# An Antibody Fv on the Acidic Loop of Scalindua Integrase

An aspartate gives this site its character. It sits in a loop rich in acidic residues, and in the starting design two arginines and a tryptophan from the antibody heavy chain converge on it. The target is an integrase from Scalindua, an enzyme of the family that cuts and joins DNA; the sequence shown may be one domain of it. The binder is an antibody Fv, with a heavy chain (HC) and a light chain (LC).

Every structure here is a computed model, and whether a swap helps, hurts or leaves binding alone is also a calculation, not a measurement.

Target sequence: MYANIDDFVEDLNKLKKEYLPNSELETVYKRTDKVSIRITISSSIFIDVYANIENNRYDLSLIKDNQRVFGYDNLESWHYHPLNKQDDHIEIDEPSFNKIFNELTNLIHIL

Starting design: VH: EVQLVESGGGVVQPGRSLRLSCAASGFTISDYHMHWVRQAPGKGPEWVAVIFRKRSRTHSADSVKGRFTISRDNSFNTLYLQMNSLGPEDTAVYYCARDGRVRRGGNWVRYIDFWGQGTLVTVSS VL: QSVLTQPPSVSGAPGQRVTISCTGSSSKIVDINPVHWYQQLPGRAPKLLIFDNNKRPSGVPDRFSGSKSGTSASLAITGLQTEDEAYYYCQSLIIALGQEVFGGGTKVTVL

Predicted structure:
Amino acid sequence: MYANIDDFVEDLNKLKKEYLPNSELETVYKRTDKVSIRITISSSIFIDVYANIENNRYDLSLIKDNQRVFGYDNLESWHYHPLNKQDDHIEIDEPSFNKIFNELTNLIHIL
Amino acid sequence: EVQLVESGGGVVQPGRSLRLSCAASGFTISDYHMHWVRQAPGKGPEWVAVIFRKRSRTHSADSVKGRFTISRDNSFNTLYLQMNSLGPEDTAVYYCARDGRVRRGGNWVRYIDFWGQGTLVTVSS
Amino acid sequence: QSVLTQPPSVSGAPGQRVTISCTGSSSKIVDINPVHWYQQLPGRAPKLLIFDNNKRPSGVPDRFSGSKSGTSASLAITGLQTEDEAYYYCQSLIIALGQEVFGGGTKVTVL
């Protein structure tokens, strides 16, 4: 995935600007090897992003009303949790973050 | 040559159980996501369940969740469907199906590329 | 309500062109998710005809073509032949729901 956390953050900012130009991006914390970011869509809708390049871990979660309603992560393997079925794991091949953002933004329109 | 051969169908009474088998040849079953798809008489196909390649995670349609279990035996290259608590709505031809995939840009696109000939399950009182 | 809707039947004379539509219940379903097409001859299992919107597997004649525009996908059969009389199904994986979904099918009748 990424060898440098700054490259991940740069790409994330580009995707946010492309797909979610009216949202607010806040870095919750950032270290040499990891970052936690919140993208605020509304008072009740967020995208929470976690990345750790040291152990190659990524988690991108769509939050509504303080609950995850959809998300992509690679714990053990890449998978996603379908809308309103957060115990389900749909196995996938490694996705691009462009694909993940495209899917997340389309879901926002139906929340 | 890819072949998928289903067996184990038949006539059963409501409330009973049945186990379907699908013998695969011409490919290694654990390299592919594998599906069961059913087709009720006069209706279009309805997806039933998938078992994912490499890992044994599964996912199934809401209409069968908790009643049907997809599994495989990699040493016999065979896919299974255990069907419990059968009702008349489960009457259908059951197909074993292979999930193909193609890379398009930086992403994968999945589709069913091969179907077996099916096995008929009739749930009749 | 069906997630993918097809007309129940279409007909054409030999040599003519017929088209089969596949419309998502939401304007985004067909736009976002790749659409695949299957042919089912009488008494036979379905067979892959078109995948990833418009790609033909080996052995499928070039008179079959797929396309996608906005909310709808289409299968076109040009130079209609008597052996084309069959049921045709569209299918997609609806990523947000984690569901493989088939259309209800279209019977093609050759006059």

Numbering runs sequentially along each chain as shown. The aspartate is target D93, met by HC R53, R101 and W108. Around it lie target I90, E91 and S96 in the same loop, Y80 on a strand, and E103 and N106 on a helix. The starting design is the first baseline; each variant is compared with the current baseline and replaces it only if predicted to bind better.

## CDR-H2 beside I90

The first variant is HC F52->Y. F52 lies in CDR-H2, with its ring against target I90 and E91. Predicted affinity holds steady, so the baseline stays. Y52 packs on the same two residues. Probably the shared aromatic ring does most of the work here, since the added hydroxyl brings no new contact.

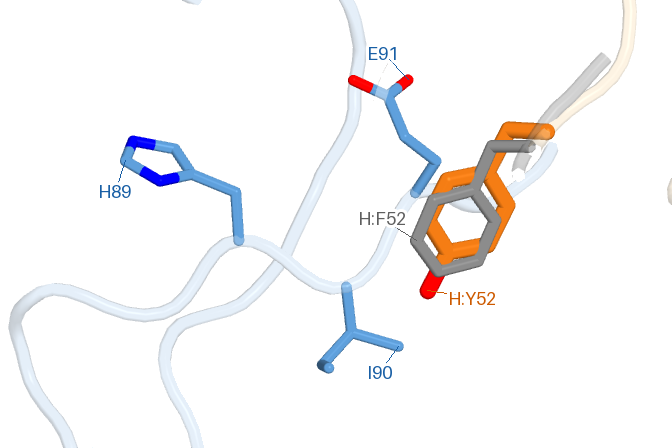
HC F52->Y beside target H89, I90 and E91, with the old side chain in gray, the new one in orange and the target's residues in blue. Dashes in these pictures mark polar contacts in a single prediction; the text follows the consensus of the predictions, so the two can differ.

## CDR-L3 against Y80

Next comes LC I95->P. I95, in CDR-L3, packs on target Y80 and E103, and its backbone hydrogen-bonds to Y80. Predicted affinity falls, and the baseline is kept. The model gives no reliable placement for P95, so its contacts cannot be read. Proline's rigid ring may suit this loop poorly.

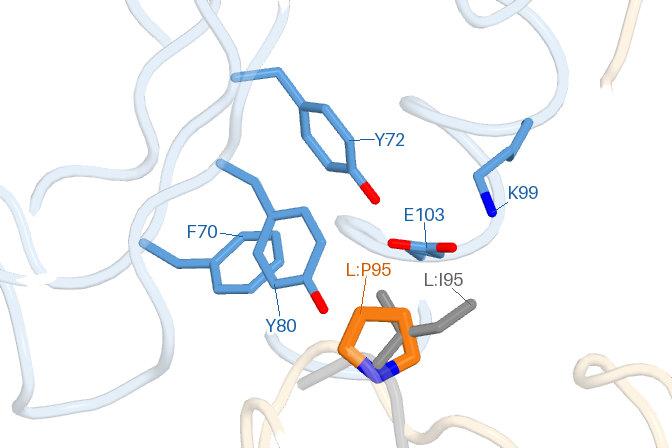
LC I95->P, with target F70, Y72, Y80, K99 and E103.

A little further along the same loop, the swap is LC G98->S. G98 has no side chain and only grazes target Y80, P82 and I90. This variant is predicted to diminish binding greatly, and it is set aside. Again the new residue has no trustworthy pose. One possible reason is size: even a small side chain may be too much here.

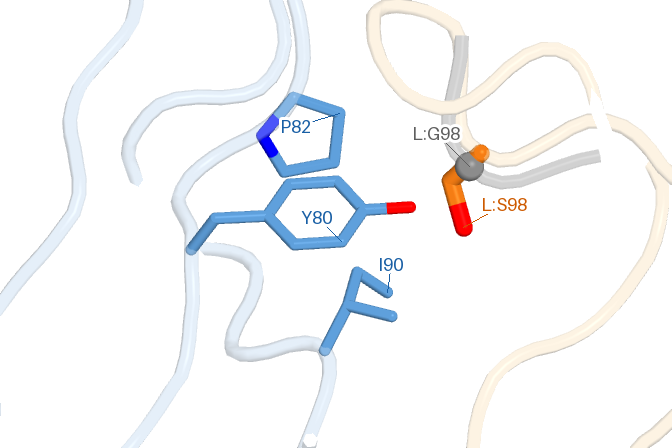
LC G98->S, with target Y80, P82 and I90.

The following variant joins two swaps, HC G106->N / LC I95->V. HC G106, in CDR-H3, lies at the margin of contact with target E94 and S96; LC I95 has the packing and backbone bond already described. Predicted binding is about as strong as before, and the baseline does not change. HC N106 stays marginal, near S96 alone, while LC V95 keeps the backbone bond to Y80 and the packing on Y80 and E103. Valine is slightly smaller but just as greasy, which may be why it is tolerated, though the pair cannot show what each swap does alone.

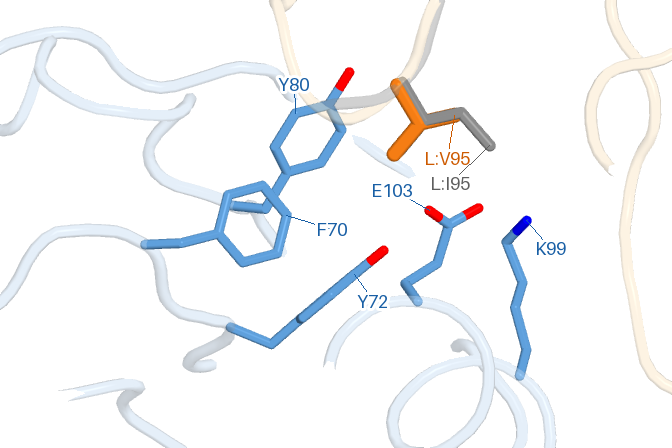
LC I95->V, with target F70, Y72, Y80, K99 and E103.

## CDR-H3 along the acidic loop

HC N107->D changes a CDR-H3 residue whose side chain hydrogen-bonds to target S96, both side chain and backbone, and packs on K99. Predicted affinity rises sharply, and this variant becomes the baseline. D107 repeats all of those contacts. What differs is charge: a negative side chain beside the positive K99 is a likely source of the gain, although no salt bridge is modelled. Elsewhere, HC R110 now forms a salt bridge with D93 and LC A96 packs on L83, while HC H59 no longer packs on D88.

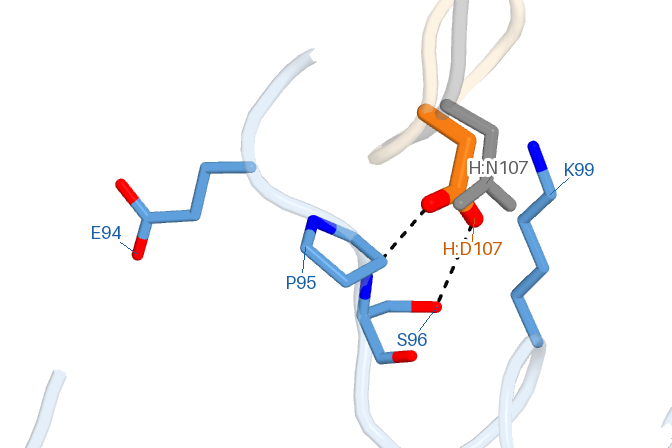
HC N107->D, with target E94, P95, S96 and K99.

That new salt bridge is the subject of HC R110->Y, also in CDR-H3. R110 pairs its positive charge with target D93. The swap leaves predicted affinity essentially level, and R110 remains in the baseline. Y110 hydrogen-bonds to D93 through both its side chain and its backbone, which may make up for the lost charge. Around it, LC K28 gains a hydrogen bond to N106, but HC R101 loses its packing on D93 and LC A96 its packing on L83.

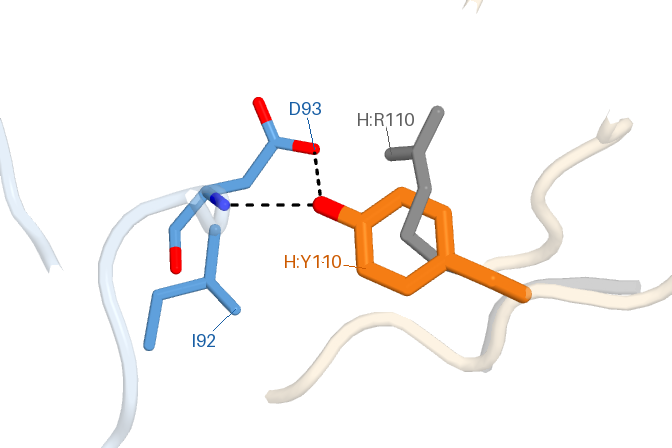
HC R110->Y, with target I92 and D93.

## CDR-H2 and the light chain, from I90 to Y80

HC F52->Y / LC D31->E brings back the tyrosine with a second swap. HC F52 still packs on target I90 and E91; LC D31, in CDR-L1, has no lasting contact with the target. Predicted binding is stronger, and both swaps enter the baseline. HC Y52 packs just as F52 did, and LC E31 comes only marginally near N106. Nearby, HC H59 packs on D88 again and LC K28 packs on I110, while HC R55 stops packing on E76. These local contacts do not explain the gain, nor does the pair say which swap supplies it.

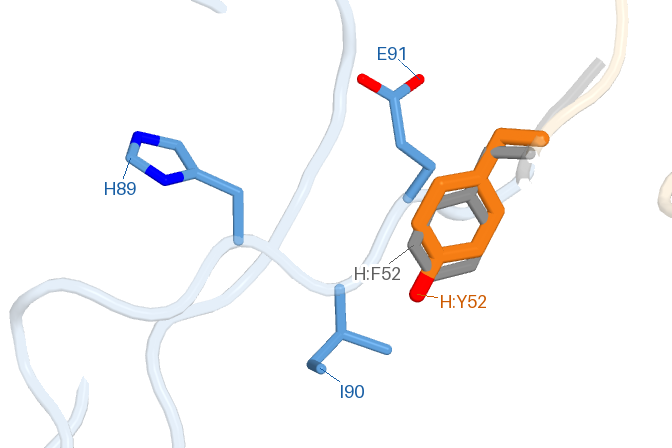
HC F52->Y, with target H89, I90 and E91.

HC Y52->F tests half of that pair by undoing it while E31 stays. Y52 packs on target I90 and E91. Predicted affinity decreases, so Y52 stays. F52 makes the same two contacts, so the hydroxyl seems to matter in this background in a way the local contacts do not reveal. Away from the swap, HC R55 gains packing and a salt bridge with E76, but LC K28 leaves H109 and I110, and LC I95 leaves F70.

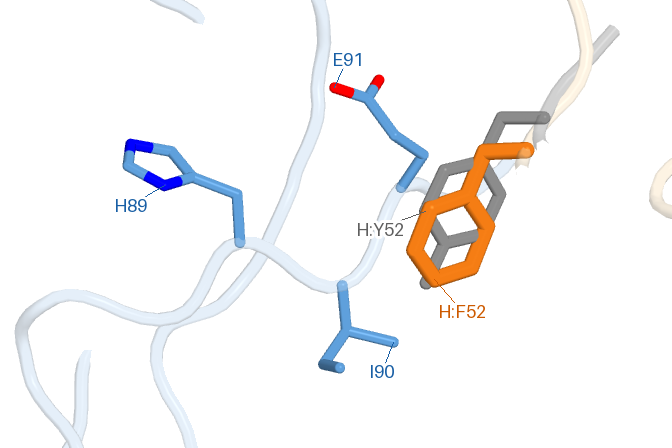
HC Y52->F, with target H89, I90 and E91.

In CDR-L3, LC L93->T alters a residue that only brushes target Y80. The variant is predicted to bind less strongly, and L93 is retained. T93 is just as marginal to Y80. Threonine is smaller and less greasy than leucine, but the contacts at this position do not account for the drop; LC K28 also loses its packing on H109 and I110, while HC R55 packs on E76.

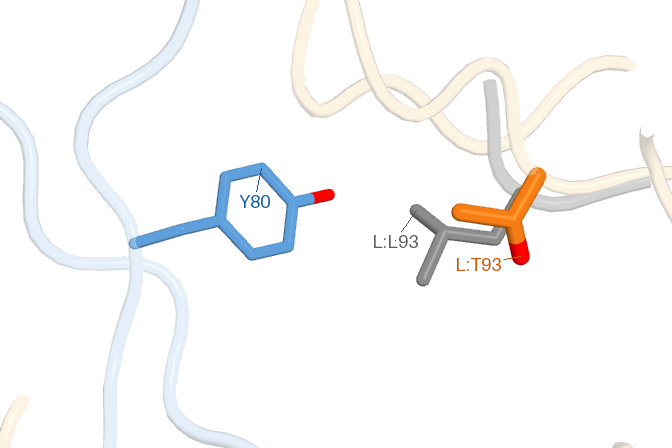
LC L93->T, with target Y80.

HC R57->Y / LC G98->K is another double variant. HC R57, in CDR-H2, forms salt bridges with target E76 and E91 and packs on H89 and E91; LC G98 grazes Y80, P82 and I90. Predicted affinity drops heavily, and neither swap is carried forward. Neither new residue can be placed with confidence. Losing arginine's charge and crowding the glycine site are both plausible causes, and this pair cannot separate them.

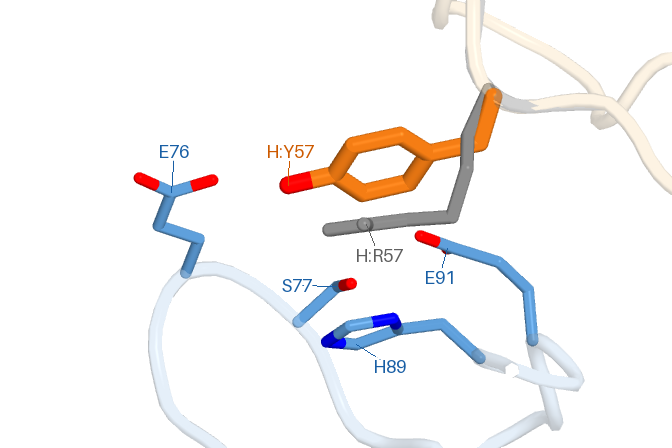
HC R57->Y, laid onto the earlier design's pose, with target E76, S77, H89 and E91.

HC R57->F changes the arginine alone, removing the same salt bridges to target E76 and E91. The predicted loss of binding is again large, and R57 stays. F57 does pack on H89 and E91, so contact with the surface survives; what it lacks is a positive charge to answer two glutamates, the likely reason for the loss. HC R55 picks up a salt bridge with E76 and packs on E76 and E91, though it gives up its hydrogen bond to the E76 backbone. LC K28 loses H109 and I110.

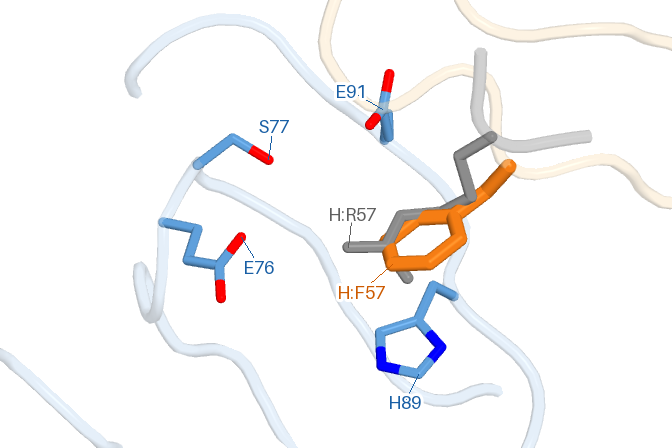
HC R57->F, with target E76, S77, H89 and E91.

## CDR-L3 on the strands and helices

With LC A96->F, a small residue becomes a large aromatic one. A96 packs on target L83 and shares a backbone-to-backbone hydrogen bond with it. Predicted affinity barely moves, and A96 remains. F96 keeps the backbone bond and packs on F70, E103, N106, L107 and I110, and HC D107 now packs on S96. Why so much added contact brings no predicted gain is not clear from the model.

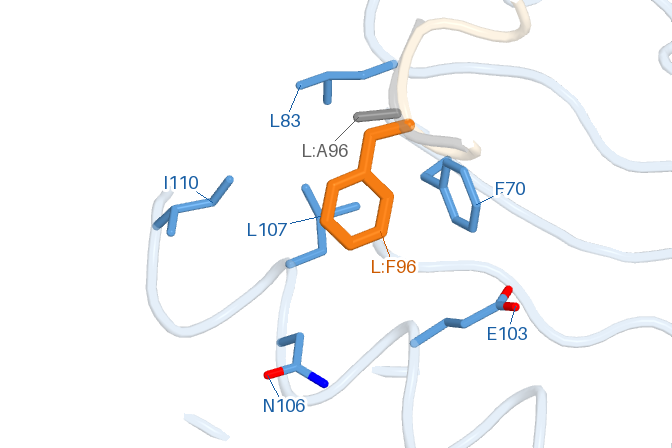
LC A96->F, with target F70, L83, E103, N106, L107 and I110.

LC I95->S returns to the isoleucine, which now packs on target F70, Y80 and E103 and keeps its backbone bond to Y80. Predicted binding is far weaker, and I95 stays. S95 only skims F70, Y80, P82 and E103, and the backbone bond is gone. A small polar side chain probably cannot replace the greasy packing. HC R110 also trades its salt bridge with D93 for a hydrogen bond to the E91 backbone.

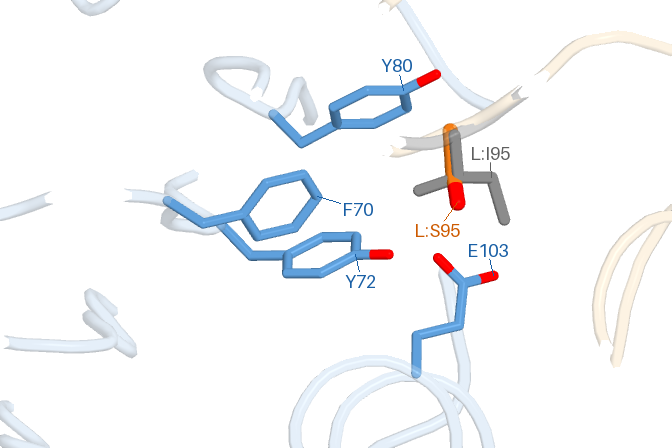
LC I95->S, with target F70, Y72, Y80 and E103.

LC L93->H revisits the residue that brushes target Y80. Predicted affinity increases, and H93 joins the baseline. H93 hydrogen-bonds to Y80, a polar contact that leucine cannot make with its side chain and a reasonable source of the gain. HC R55 meanwhile forms a salt bridge with E91 and loses its bond to the E76 backbone.

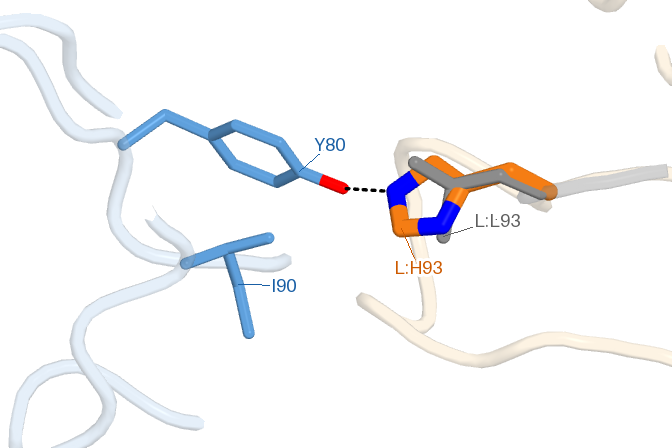
LC L93->H, with target Y80 and I90.

## CDR-H3 and CDR-L1

HC Y111->F sits in CDR-H3, where Y111 has no lasting contact with the target. Predicted affinity is unchanged, and Y111 is kept. F111 has no lasting contact either, which fits the flat result.

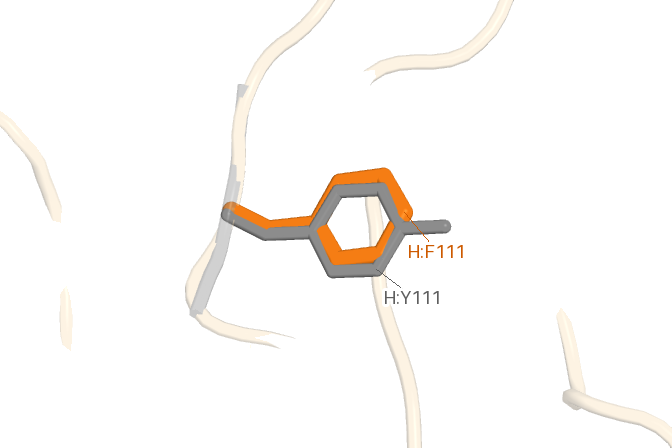
HC Y111->F, with no target residue close enough to be drawn.

In CDR-L1, LC K28->Y replaces a lysine that hydrogen-bonds to target N106 and packs on H109 and I110. The variant is predicted to bind about equally well, and K28 remains. Y28 packs on all three residues; its broad ring may offset the lost hydrogen bond.

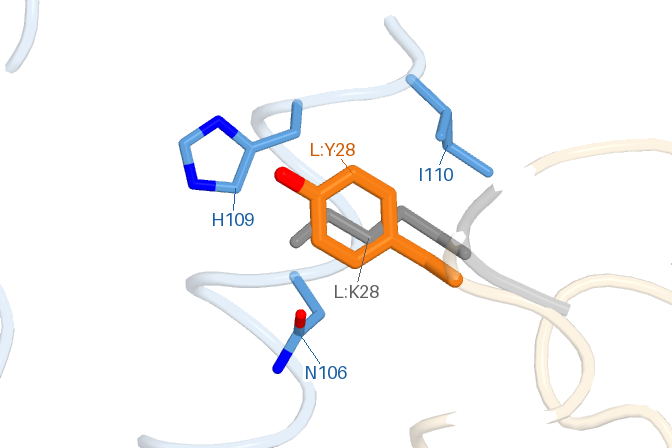
LC K28->Y, with target N106, H109 and I110.

Finally, HC R110->Y / LC I32->L pairs CDR-H3 with CDR-L1. HC R110 holds its salt bridge with target D93, and LC I32 packs on N106. Predicted affinity stays level, and the baseline stands. HC Y110 again hydrogen-bonds to D93 and its backbone, while LC L32 packs on E103 and N106, keeping a greasy side chain of similar size. HC R55 swaps its salt bridge with E91 for a bond to the E76 backbone. The separate effects remain unresolved.

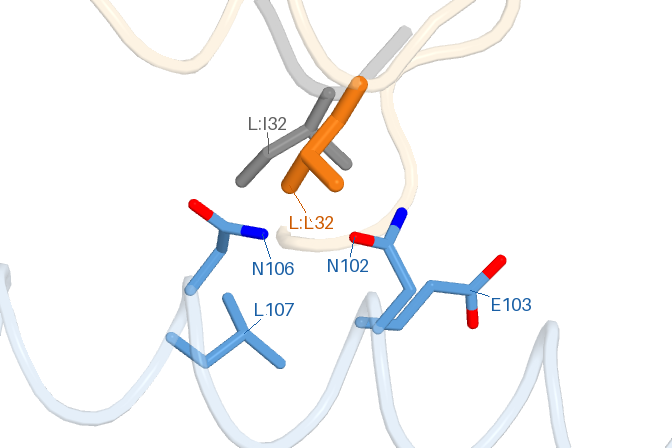
LC I32->L, with target N102, E103, N106 and L107.

## The finished interface

The best design is the LC L93->H variant. It differs from the start by HC F52->Y, HC N107->D, LC D31->E and LC L93->H, and its predicted affinity is far higher.

Final design: VH: EVQLVESGGGVVQPGRSLRLSCAASGFTISDYHMHWVRQAPGKGPEWVAVIYRKRSRTHSADSVKGRFTISRDNSFNTLYLQMNSLGPEDTAVYYCARDGRVRRGGDWVRYIDFWGQGTLVTVSS VL: QSVLTQPPSVSGAPGQRVTISCTGSSSKIVEINPVHWYQQLPGRAPKLLIFDNNKRPSGVPDRFSGSKSGTSASLAITGLQTEDEAYYYCQSHIIALGQEVFGGGTKVTVL

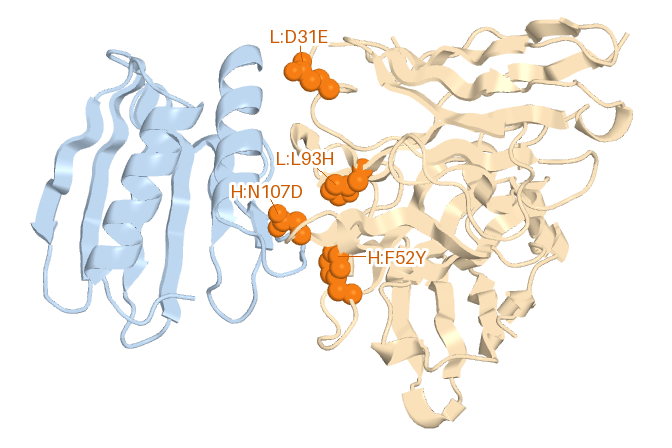
The whole final complex, target pale blue and binder pale orange, with the side chains that differ from the start as orange spheres.

## What this target wants from a binder

The predictions favor positive charge against the acidic loop. HC R57 is the clearest case: it faces E91, and losing it alone is costly even when an aromatic ring keeps the packing. HC R53 and R101 hold D93 in the models but are never varied. At HC 110, arginine and tyrosine look interchangeable. Near S96 and K99 the preference reverses, and HC 107 favors an acid over its neutral amide.

HC 52 wants an aromatic side chain by I90, with tyrosine favored over phenylalanine only in the later background. LC 95 wants a greasy, branched side chain against Y80; serine and proline are best avoided. LC 93 favors histidine, which can hydrogen-bond to Y80, over leucine, and leucine over threonine. LC 98 is best left as glycine: serine alone is costly, while lysine is seen only alongside a second swap.

Other positions are more forgiving. LC 28 accepts lysine or tyrosine, and LC 96 alanine or phenylalanine, so extra contact alone is no promise of tighter predicted binding. The benefit of LC E31 remains unproven, because it is never separated from its partner.